Side-chain changes in a nanobody designed against an ArnR1-like winged helix-turn-helix protein

Target, an ArnR1-like winged helix-turn-helix domain-containing protein from a Candidatus Bathyarchaeota archaeon: MVPKKMKRRSKLEIYLDILEAVSKTGKLTHIGNMANLSWKDAVKHLEFLKNKGFVETVKTGNGREEYKLTQKGYEALETLQKITDALAPKLTY

Starting nanobody (VHH): QVQLVESGGGLVQPGGSLRLSCAASGFSLRYASSAWFRQAPGKEREGVSWLYAADDSLTYVDSVKDRFTISRHNANNTVYLQMNMLKPEDTAIYYCAAVYTHDDVRRPSEFAYWGQGTQVTVSS

Co-folded model of the target and the binder:
């Protein structure tokens, strides 16, 4: 568990976390929990990503709306993950 | 350009083992649901094993449960099928398939990308 200090993520780190969460679940509450965001912040960022074409909403068989990544969203997720992996500190202990 | 390439097939005696590999390029298996399908001569293509993107859970068809293990290695963008205690009825062409979705997918029509297949033959 990450300590509860006043640690701020960059906007790109937040979007990486959200894109990864959406790749695993379409449910808003699960996305917020996985990305460590409040409900309001999750909605705000998801709407931004939707407007940019990275995320879309679809209706399930029971009429509920769920979030999904677009193809553009998956490409962004892969690119951000590669950059993050390349820049990660290396600890060999 | 998305490619899935299977390897590791061959001829093996009953009771033997094989490890199939499915290497992906132009596509990240880390975020995809993956599956192995097989098709024996004169039979319909059937699902063998599934790895789901949403929760990384694994499912197997009953006939291979406890003998086959699906796994994914993100570092080399490869999915594997470890096949132990092989039987003549496991003889088939094995196909790797993948799709970007967090939905439960199971049928061949639900997968977007396919390899060309690798032959597995189990005979004495």
């Amino acid at each position: 568990m990450v300590p509860k200090k006043m640690k701020r993520r960059s906007k790109l780190e937040i979007y990486l976390d959200i894109l990864e969460a959406v790749s695993k679940t379409g449910k808003l509450t699960h996305i917020g929990n996985m990305a460590n965001l409040s409900w309001k912040d999750a909605v705000k960022h998801l709407e931004f990503l939707k407007n940019k074409g990275f995320v879309e909403t679809v209706k399930t068989g029971n009429g509920r709306e769920e979030y999904k990544l677009t193809q553009k969203g998956y490409e962004a997720l892969e690119t951000l993950q590669k950059i993050t992996d390349a820049l990660a500190p290396k600890l060999t202990y | 350009q998305v490619q899935l390439v299977e390897s590791g097939g061959g001829l093996v005696q009953p009771g033997g083992s094989l490890r199939l590999s499915c290497a992906a390029s132009g596509f990240s298996l880390r975020y995809a649901s993956s599956a192995w399908f097989r098709q024996a001569p004169g039979k319909e293509r059937e699902g063998v094993s599934w790895l789901y993107a949403a929760d990384d859970s694994l499912t197997y068809v009953d006939s291979v449960k406890d003998r086959f293990t699906i796994s994914r290695h993100n570092a080399n963008n490869t999915v594997y099928l470890q096949m132990n205690m092989l039987k003549p009825e496991d003889t088939a062409i094995y196909y790797c398939a993948a799709v970007y979705t967090h939905d439960d997918v199971r049928r061949p029509s639900e997968f977007a990308y396919w390899g060309q297949g690798t032959q597995v033959t189990v005979s004495s």

The site on the target comprised helical residues (Glu20, Val22, Ser23, Lys24, Gln71, Tyr74, Glu75, Leu77, Glu78, Gln81 and Asp85), a strand segment (Glu66, Tyr67 and Lys68) and loop residues Thr25 and Gly26. Numbering runs sequentially along each chain and follows no antibody scheme. All structures were models, and all effects on binding were predicted from those models rather than measured. Each trial changed the nanobody and was compared with the parent, the best design up to that point.

Trial 1 introduced p.His102Leu in CDR3. The predicted binding call for this change was a large loss. His102 had lain against target Ser23, Lys24, Thr25 and Lys68 and hydrogen-bonded to the backbone of Tyr67, whereas the variant could not be placed reliably on the target. A leucine side chain cannot form hydrogen bonds and probably suited this polar patch poorly.

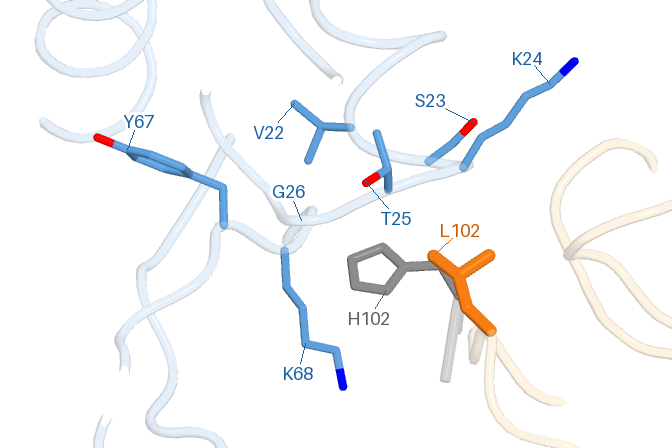
Close-up of p.His102Leu near target Val22 to Gly26, Tyr67 and Lys68, with the old side chain in gray, the new one in orange and target residues in blue. Here and below, any dashes link polar atoms that lie close in one sampled model; the text goes by what most predictions agree on, which may be fewer bonds.

Trial 2 made the CDR1 change p.Arg30His. For this variant, the computed strength of binding shrank sharply. Arg30 had rested on target Gln81 and formed a salt bridge with Asp85; with histidine, no dependable binding mode emerged. Shorter and mostly uncharged, histidine was presumably unable to replace that ion pair.

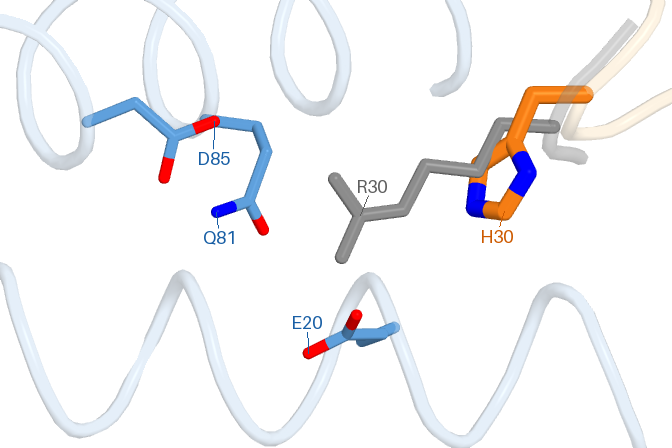
The p.Arg30His change with target Glu20, Gln81 and Asp85.

In trial 3, variant p.His102Arg gave a predicted affinity gain. Arginine kept the hydrogen bond to the backbone of target Tyr67 and the packing on Ser23, Thr25 and Lys68, while adding a hydrogen bond to the Val22 backbone and a salt bridge with Glu66. Elsewhere, nanobody Arg30 and Tyr31 engaged target Glu20, and nanobody Tyr100 hydrogen-bonded to target Glu78. The long side chain, tipped with several hydrogen-bond donors, appeared well suited to bridging separate stretches of target backbone. This variant became the parent.

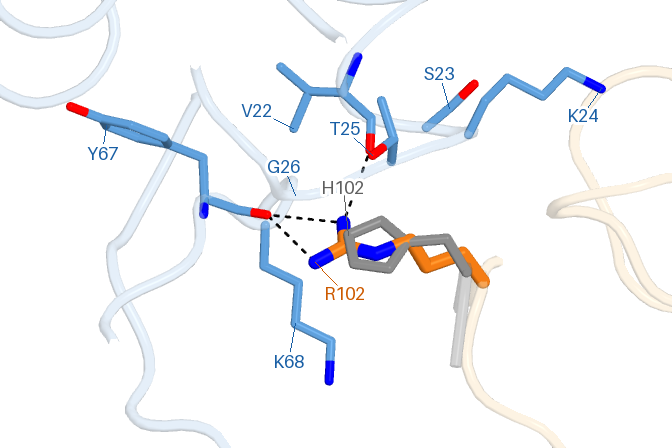
The p.His102Arg change with target Val22 to Gly26, Tyr67 and Lys68.

Trial 4 combined p.Arg30Ser and p.Tyr31His in CDR1. The predicted call for the pair was a large loss of binding. In the parent, Arg30 paired with target Glu20 and lay against Gln81, while Tyr31 covered target Glu20, Tyr74, Leu77 and Gln81 and hydrogen-bonded to Gln81. The variant had no well-defined position on the target. Removing a charge and shrinking an aromatic ring could each have contributed, and the trial did not separate them.

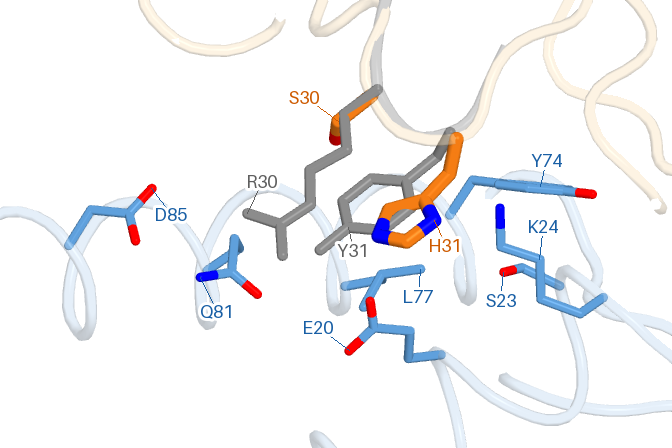
The p.Arg30Ser and p.Tyr31His variant laid onto the parent's pose, with target Glu20, Tyr74, Leu77, Gln81 and Asp85 among the residues drawn.

Trial 5 paired p.Phe27Tyr in CDR1 with p.Tyr100Trp in CDR3. For this variant, the modelled strength of binding fell steeply. Phe27 had only grazed target Glu78, whereas Tyr100 had hydrogen-bonded to it and leaned on target Tyr74. No credible complex was obtained. Loss of the hydroxyl at position 100 or added bulk at either position may have mattered, but neither change could be singled out.

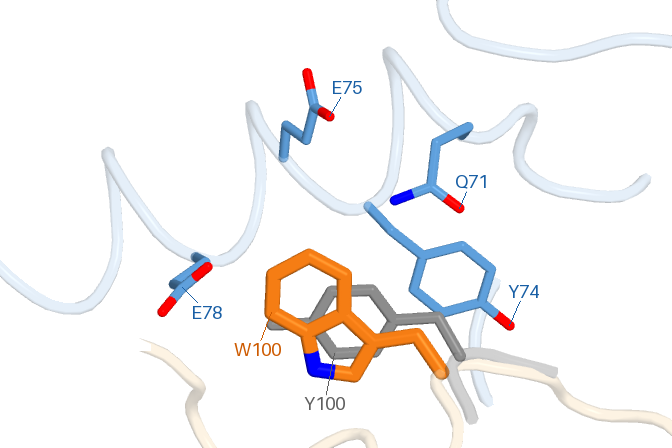
The p.Tyr100Trp change with target Gln71, Tyr74, Glu75 and Glu78.

In trial 6, the variant carrying p.Ala54Trp in CDR2 and p.Tyr100His showed a predicted affinity loss. Trp54 packed against target Lys24, which alanine had merely brushed. His100 retained the contact with target Tyr74 and the hydrogen bond to Glu78, and added packing on Glu78 and a backbone hydrogen bond with Gln71. Nanobody Arg102, however, lost touch with target Ser23. These contacts did not readily explain the decline or show which change caused it.

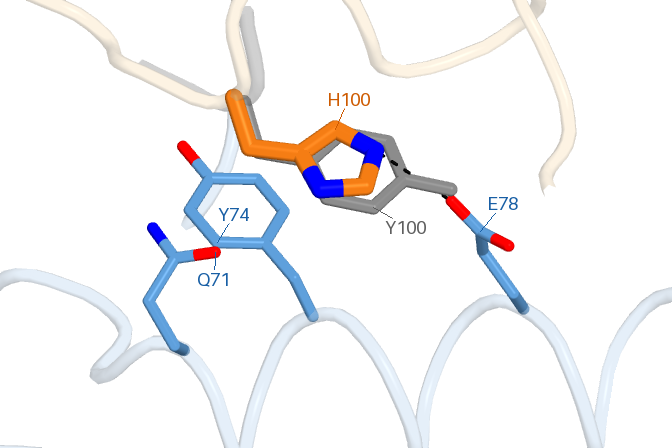
The p.Tyr100His change with target Gln71, Tyr74 and Glu78.

Trial 7 tested p.Arg102Glu, for which the computed binding call was a large loss. Arg102 had hydrogen-bonded to the backbone of target Val22 and Tyr67 and paired with Glu66; the glutamate variant found no convincing placement. A carboxylate cannot donate hydrogen bonds to backbone carbonyls and would probably be repelled by target Glu66.

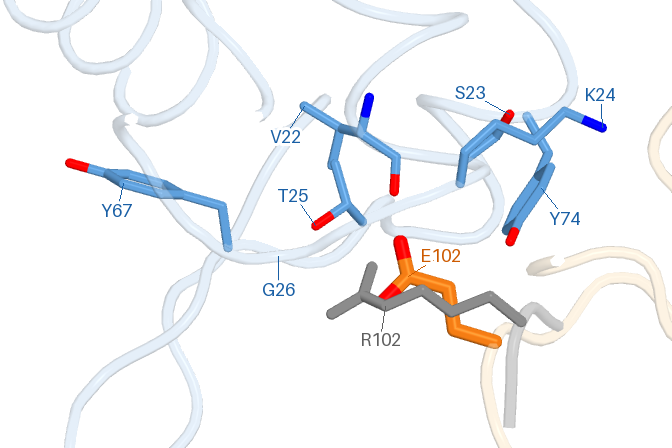
The p.Arg102Glu variant laid onto the parent's pose, with target Val22 to Gly26, Tyr67 and Tyr74.

Trial 8 introduced p.Tyr100Arg, and the predicted strength of binding grew. Like tyrosine, arginine lay against target Tyr74, but it replaced the hydrogen bond to Glu78 with a salt bridge and also hydrogen-bonded to Gln71. The likely advantage was a positive charge on an acidic helix face, supplied without giving up the aromatic contact. The change was carried forward with Arg102 in the new parent.

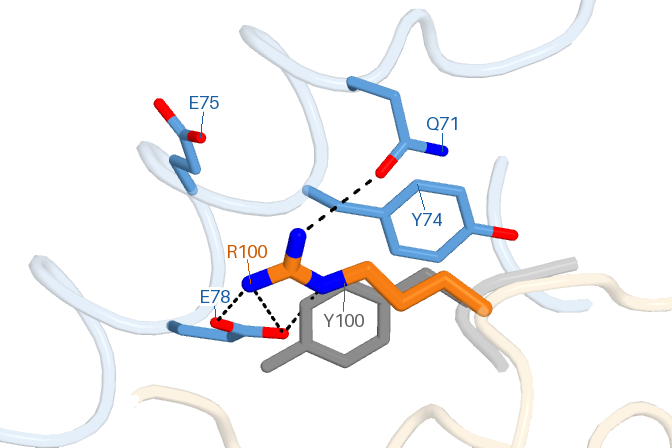
The p.Tyr100Arg change with target Gln71, Tyr74, Glu75 and Glu78.

In trial 9, variant p.Arg102Lys gave a large loss of predicted affinity. The arginine's links to target Val22, Tyr67 and Glu66, and its packing along Ser23 to Thr25 and Lys68, gave way to an uncertain binding mode. Because lysine preserved the charge, the position seemed to depend on the reach and hydrogen-bonding geometry of the flat guanidinium group. The planar, polar histidine of the starting design may have met that need in part.

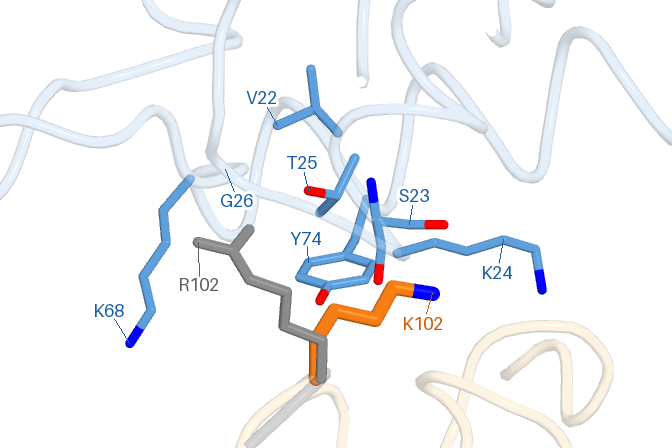
The p.Arg102Lys variant laid onto the parent's pose, with target Val22 to Gly26, Lys68 and Tyr74.

Trial 10 made p.Ser57Thr in CDR2, and the predicted binding call was essentially no change. Neither serine nor threonine maintained contact with the target, so the extra methyl group probably had little to act on. The parent was retained.

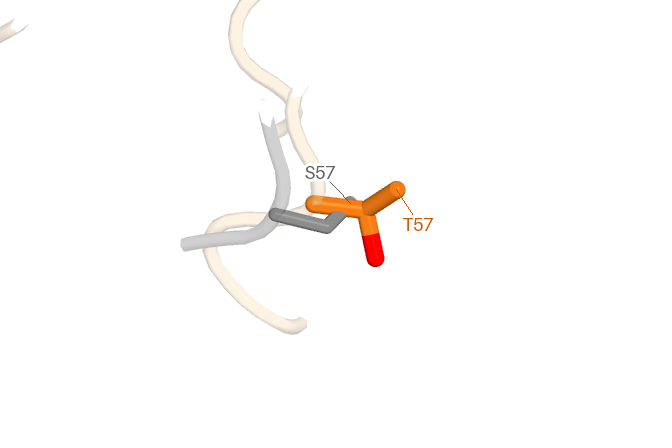
The p.Ser57Thr change, with no target residue close enough to be drawn.

Trial 11 combined p.Tyr52Arg with p.Ser57Thr, both in CDR2. For this variant, the computed strength of binding increased. Neither position held a lasting contact with the target before or after, although nearby nanobody Ala54 now packed against target Lys24. Since p.Ser57Thr alone had been neutral, the gain pointed to Arg52 or to the combination. An indirect effect on loop shape or overall charge was plausible, but the contacts did not establish one. Both changes entered the parent.

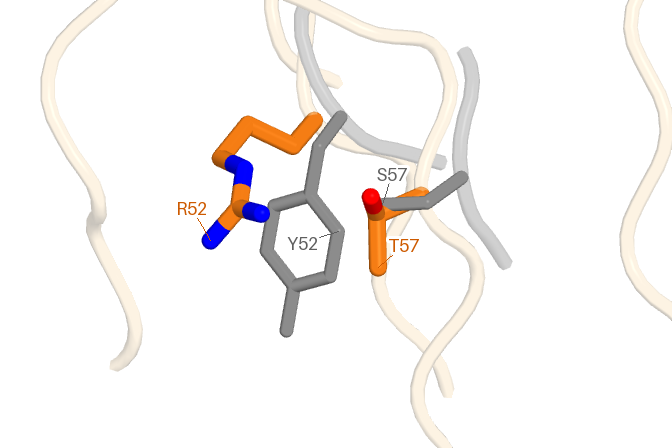
The p.Tyr52Arg and p.Ser57Thr changes, with no target residue near enough to appear.

In trial 12, the reversion p.Arg100Tyr produced a predicted affinity loss. Tyrosine still lay against target Tyr74, but it lost the contacts with Gln71 and offered Glu78 a hydrogen bond in place of a salt bridge. A new backbone hydrogen bond between nanobody Ser28 and target Glu78 evidently did not compensate. The result mirrored trial 8 and supported a role for the charge.

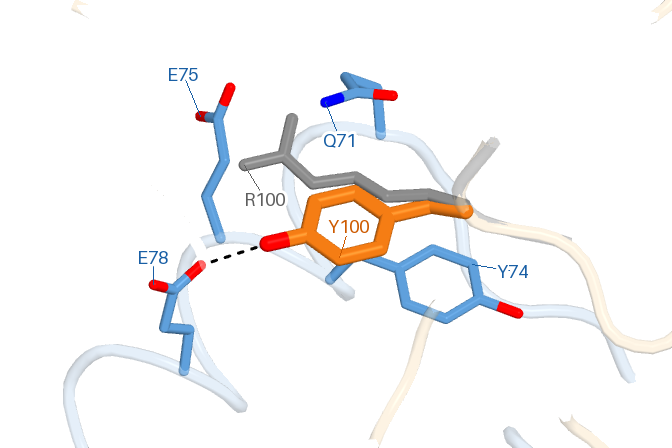
The p.Arg100Tyr change with target Gln71, Tyr74, Glu75 and Glu78.

Trial 13 tested p.Arg100Trp, and the modelled binding call was a loss. The indole spread over target Tyr74, Glu75 and Glu78, but the salt bridge with Glu78 and the contacts with Gln71 disappeared. Nanobody Ser28 again gained a backbone hydrogen bond with target Glu78. Tryptophan could thus be accommodated in this parent, yet broad packing seemed a poor substitute for charge pairing.

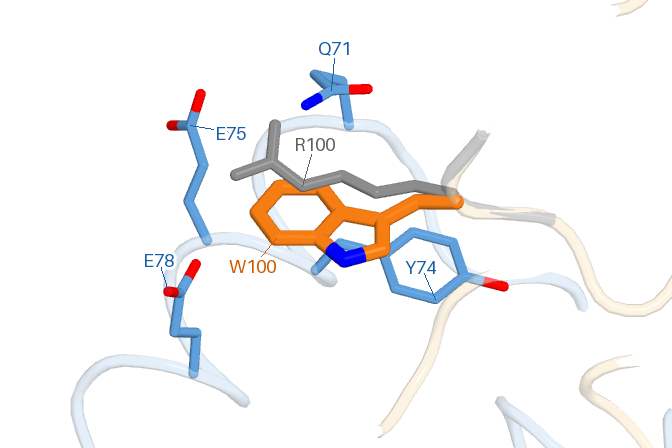
The p.Arg100Trp change with target Gln71, Tyr74, Glu75 and Glu78.

Trial 14 introduced p.Phe27Val, with which the predicted strength of binding persisted at about the same level. Valine, like phenylalanine, only skimmed target Glu78. Hydrogen bonds appeared between the nanobody Ser28 backbone and target Glu78 and between nanobody Tyr31 and target Glu20, while nanobody Ala54 lost its packing on target Lys24. The ring at this peripheral position appeared dispensable, but the change was not kept.

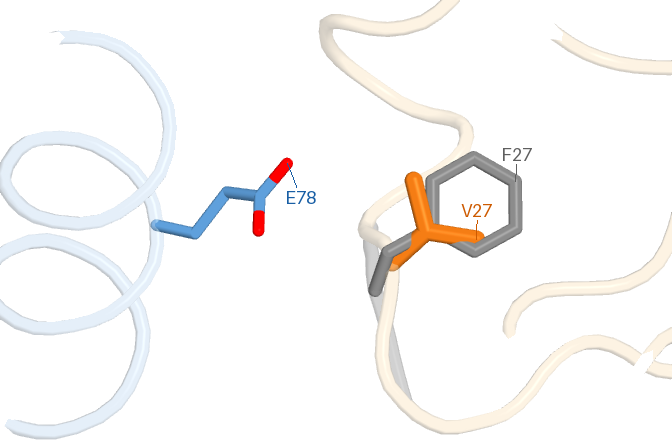
The p.Phe27Val change with target Glu78.

In trial 15, the CDR3 variant p.Asp104Glu gave approximate parity in predicted affinity. Neither acid engaged the target consistently, which probably explains why lengthening the side chain at constant charge mattered little. The parent stood.

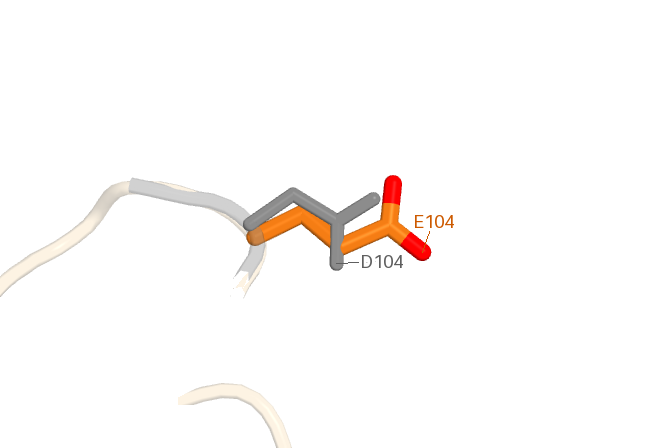
The p.Asp104Glu change, with no target residue within drawing range.

Trial 16 combined p.Arg100Tyr and p.Asp103Glu in CDR3. The computed binding call for the pair was a loss. Position 100 and nanobody Ser28 behaved as in trial 12, and Glu103 failed to maintain the salt bridge that Asp103 had made with target Lys68. The shorter acid may fit that pairing better, but p.Arg100Tyr alone had already lowered predicted binding, so any separate cost of p.Asp103Glu remained unresolved.

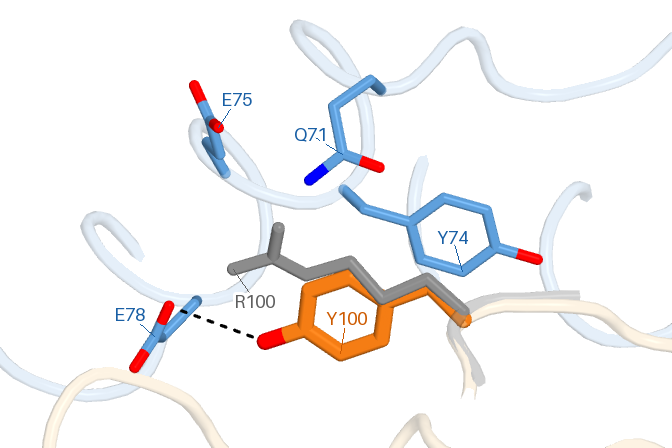
The p.Arg100Tyr change of trial 16 with target Gln71, Tyr74, Glu75 and Glu78.

Trial 17 made p.Tyr31Ala, and the predicted strength of binding shrank. Tyrosine had packed against target Glu20, Tyr74, Leu77 and Gln81 and hydrogen-bonded to Gln81; alanine made only glancing contact with Ser23, Tyr74 and Leu77. Nanobody Arg30 gained a salt bridge with target Glu20, but this apparently could not offset leaving the partly hydrophobic surface between the helices uncovered.

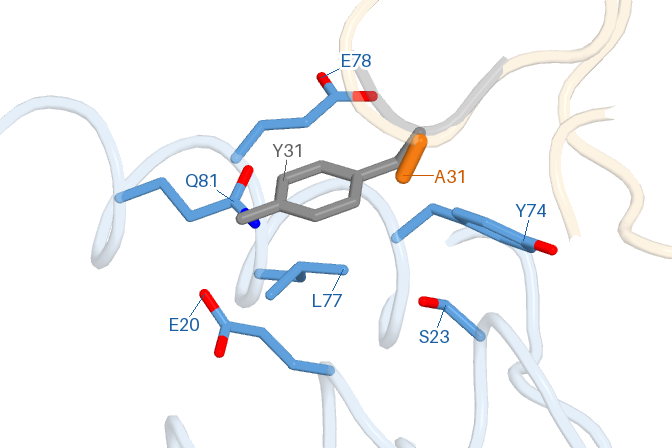
The p.Tyr31Ala change with target Glu20, Ser23, Tyr74, Leu77, Glu78 and Gln81.

In trial 18, variant p.Tyr31Gly showed a large loss of predicted affinity. The tyrosine's packing and its hydrogen bond to target Gln81 were removed, and the model no longer settled on a trustworthy complex. Glycine lacks even the methyl group of alanine and may also have loosened CDR1, which would account for the steeper decline.

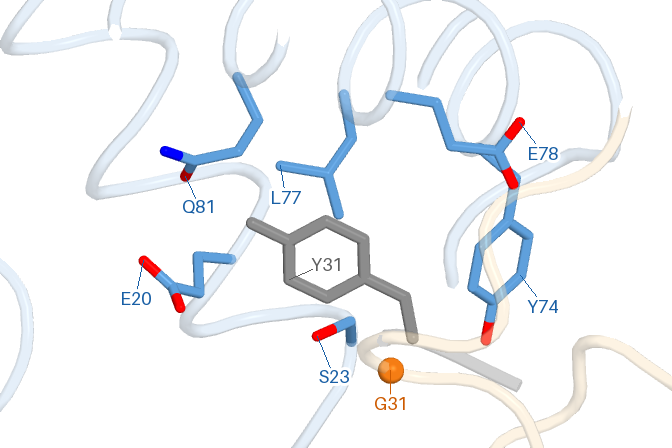
The p.Tyr31Gly variant laid onto the parent's pose, with target Glu20, Ser23, Tyr74, Leu77, Glu78 and Gln81.

The best design overall came from trial 11 and carried p.Tyr52Arg, p.Ser57Thr, p.Tyr100Arg and p.His102Arg. Its interface was modelled with confidence, and its predicted binding was far better than that of the starting nanobody.

Final nanobody: QVQLVESGGGLVQPGGSLRLSCAASGFSLRYASSAWFRQAPGKEREGVSWLRAADDTLTYVDSVKDRFTISRHNANNTVYLQMNMLKPEDTAIYYCAAVRTRDDVRRPSEFAYWGQGTQVTVSS

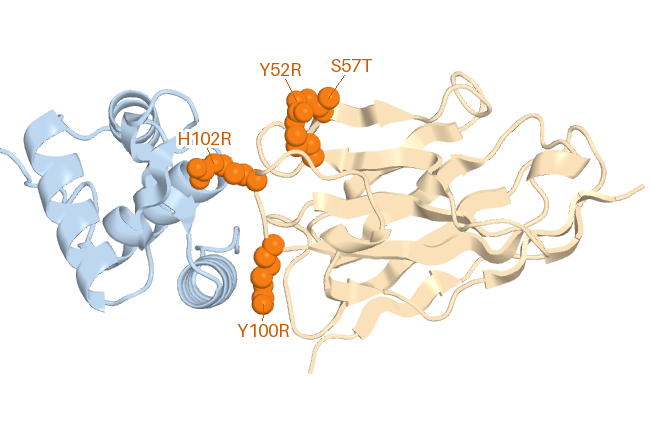
The whole final complex, with the target in pale blue, the nanobody in pale orange and the side chains that differ from the start as orange spheres.

Against this target, the predictions favored an interface carried by nanobody positions 30, 31, 100 and 102. Position 102 did best with arginine, which hydrogen-bonded to the backbone of target Val22 and Tyr67; its salt bridge with Glu66 was absent from the final model and seemed less central. Position 100 also favored arginine, lying on target Tyr74 and pairing with Glu78. Position 31 favored tyrosine, large enough to cover target Tyr74 and Leu77 and able to hydrogen-bond to Gln81. Position 30 favored a long cationic side chain, its arginine reaching target Asp85 or Glu20 depending on the model.

Supporting contacts came from nanobody Ser28, Ala54 and Asp103, with target Glu78, Lys24 and Lys68 respectively, and Arg52 with Thr57 appeared to help indirectly. Valine at 27, threonine at 57 and glutamate at 104 were each about neutral alone. The predictions argued against leucine, glutamate or even lysine at 102, aromatic residues in place of Arg100, histidine at 30, and alanine or glycine at 31.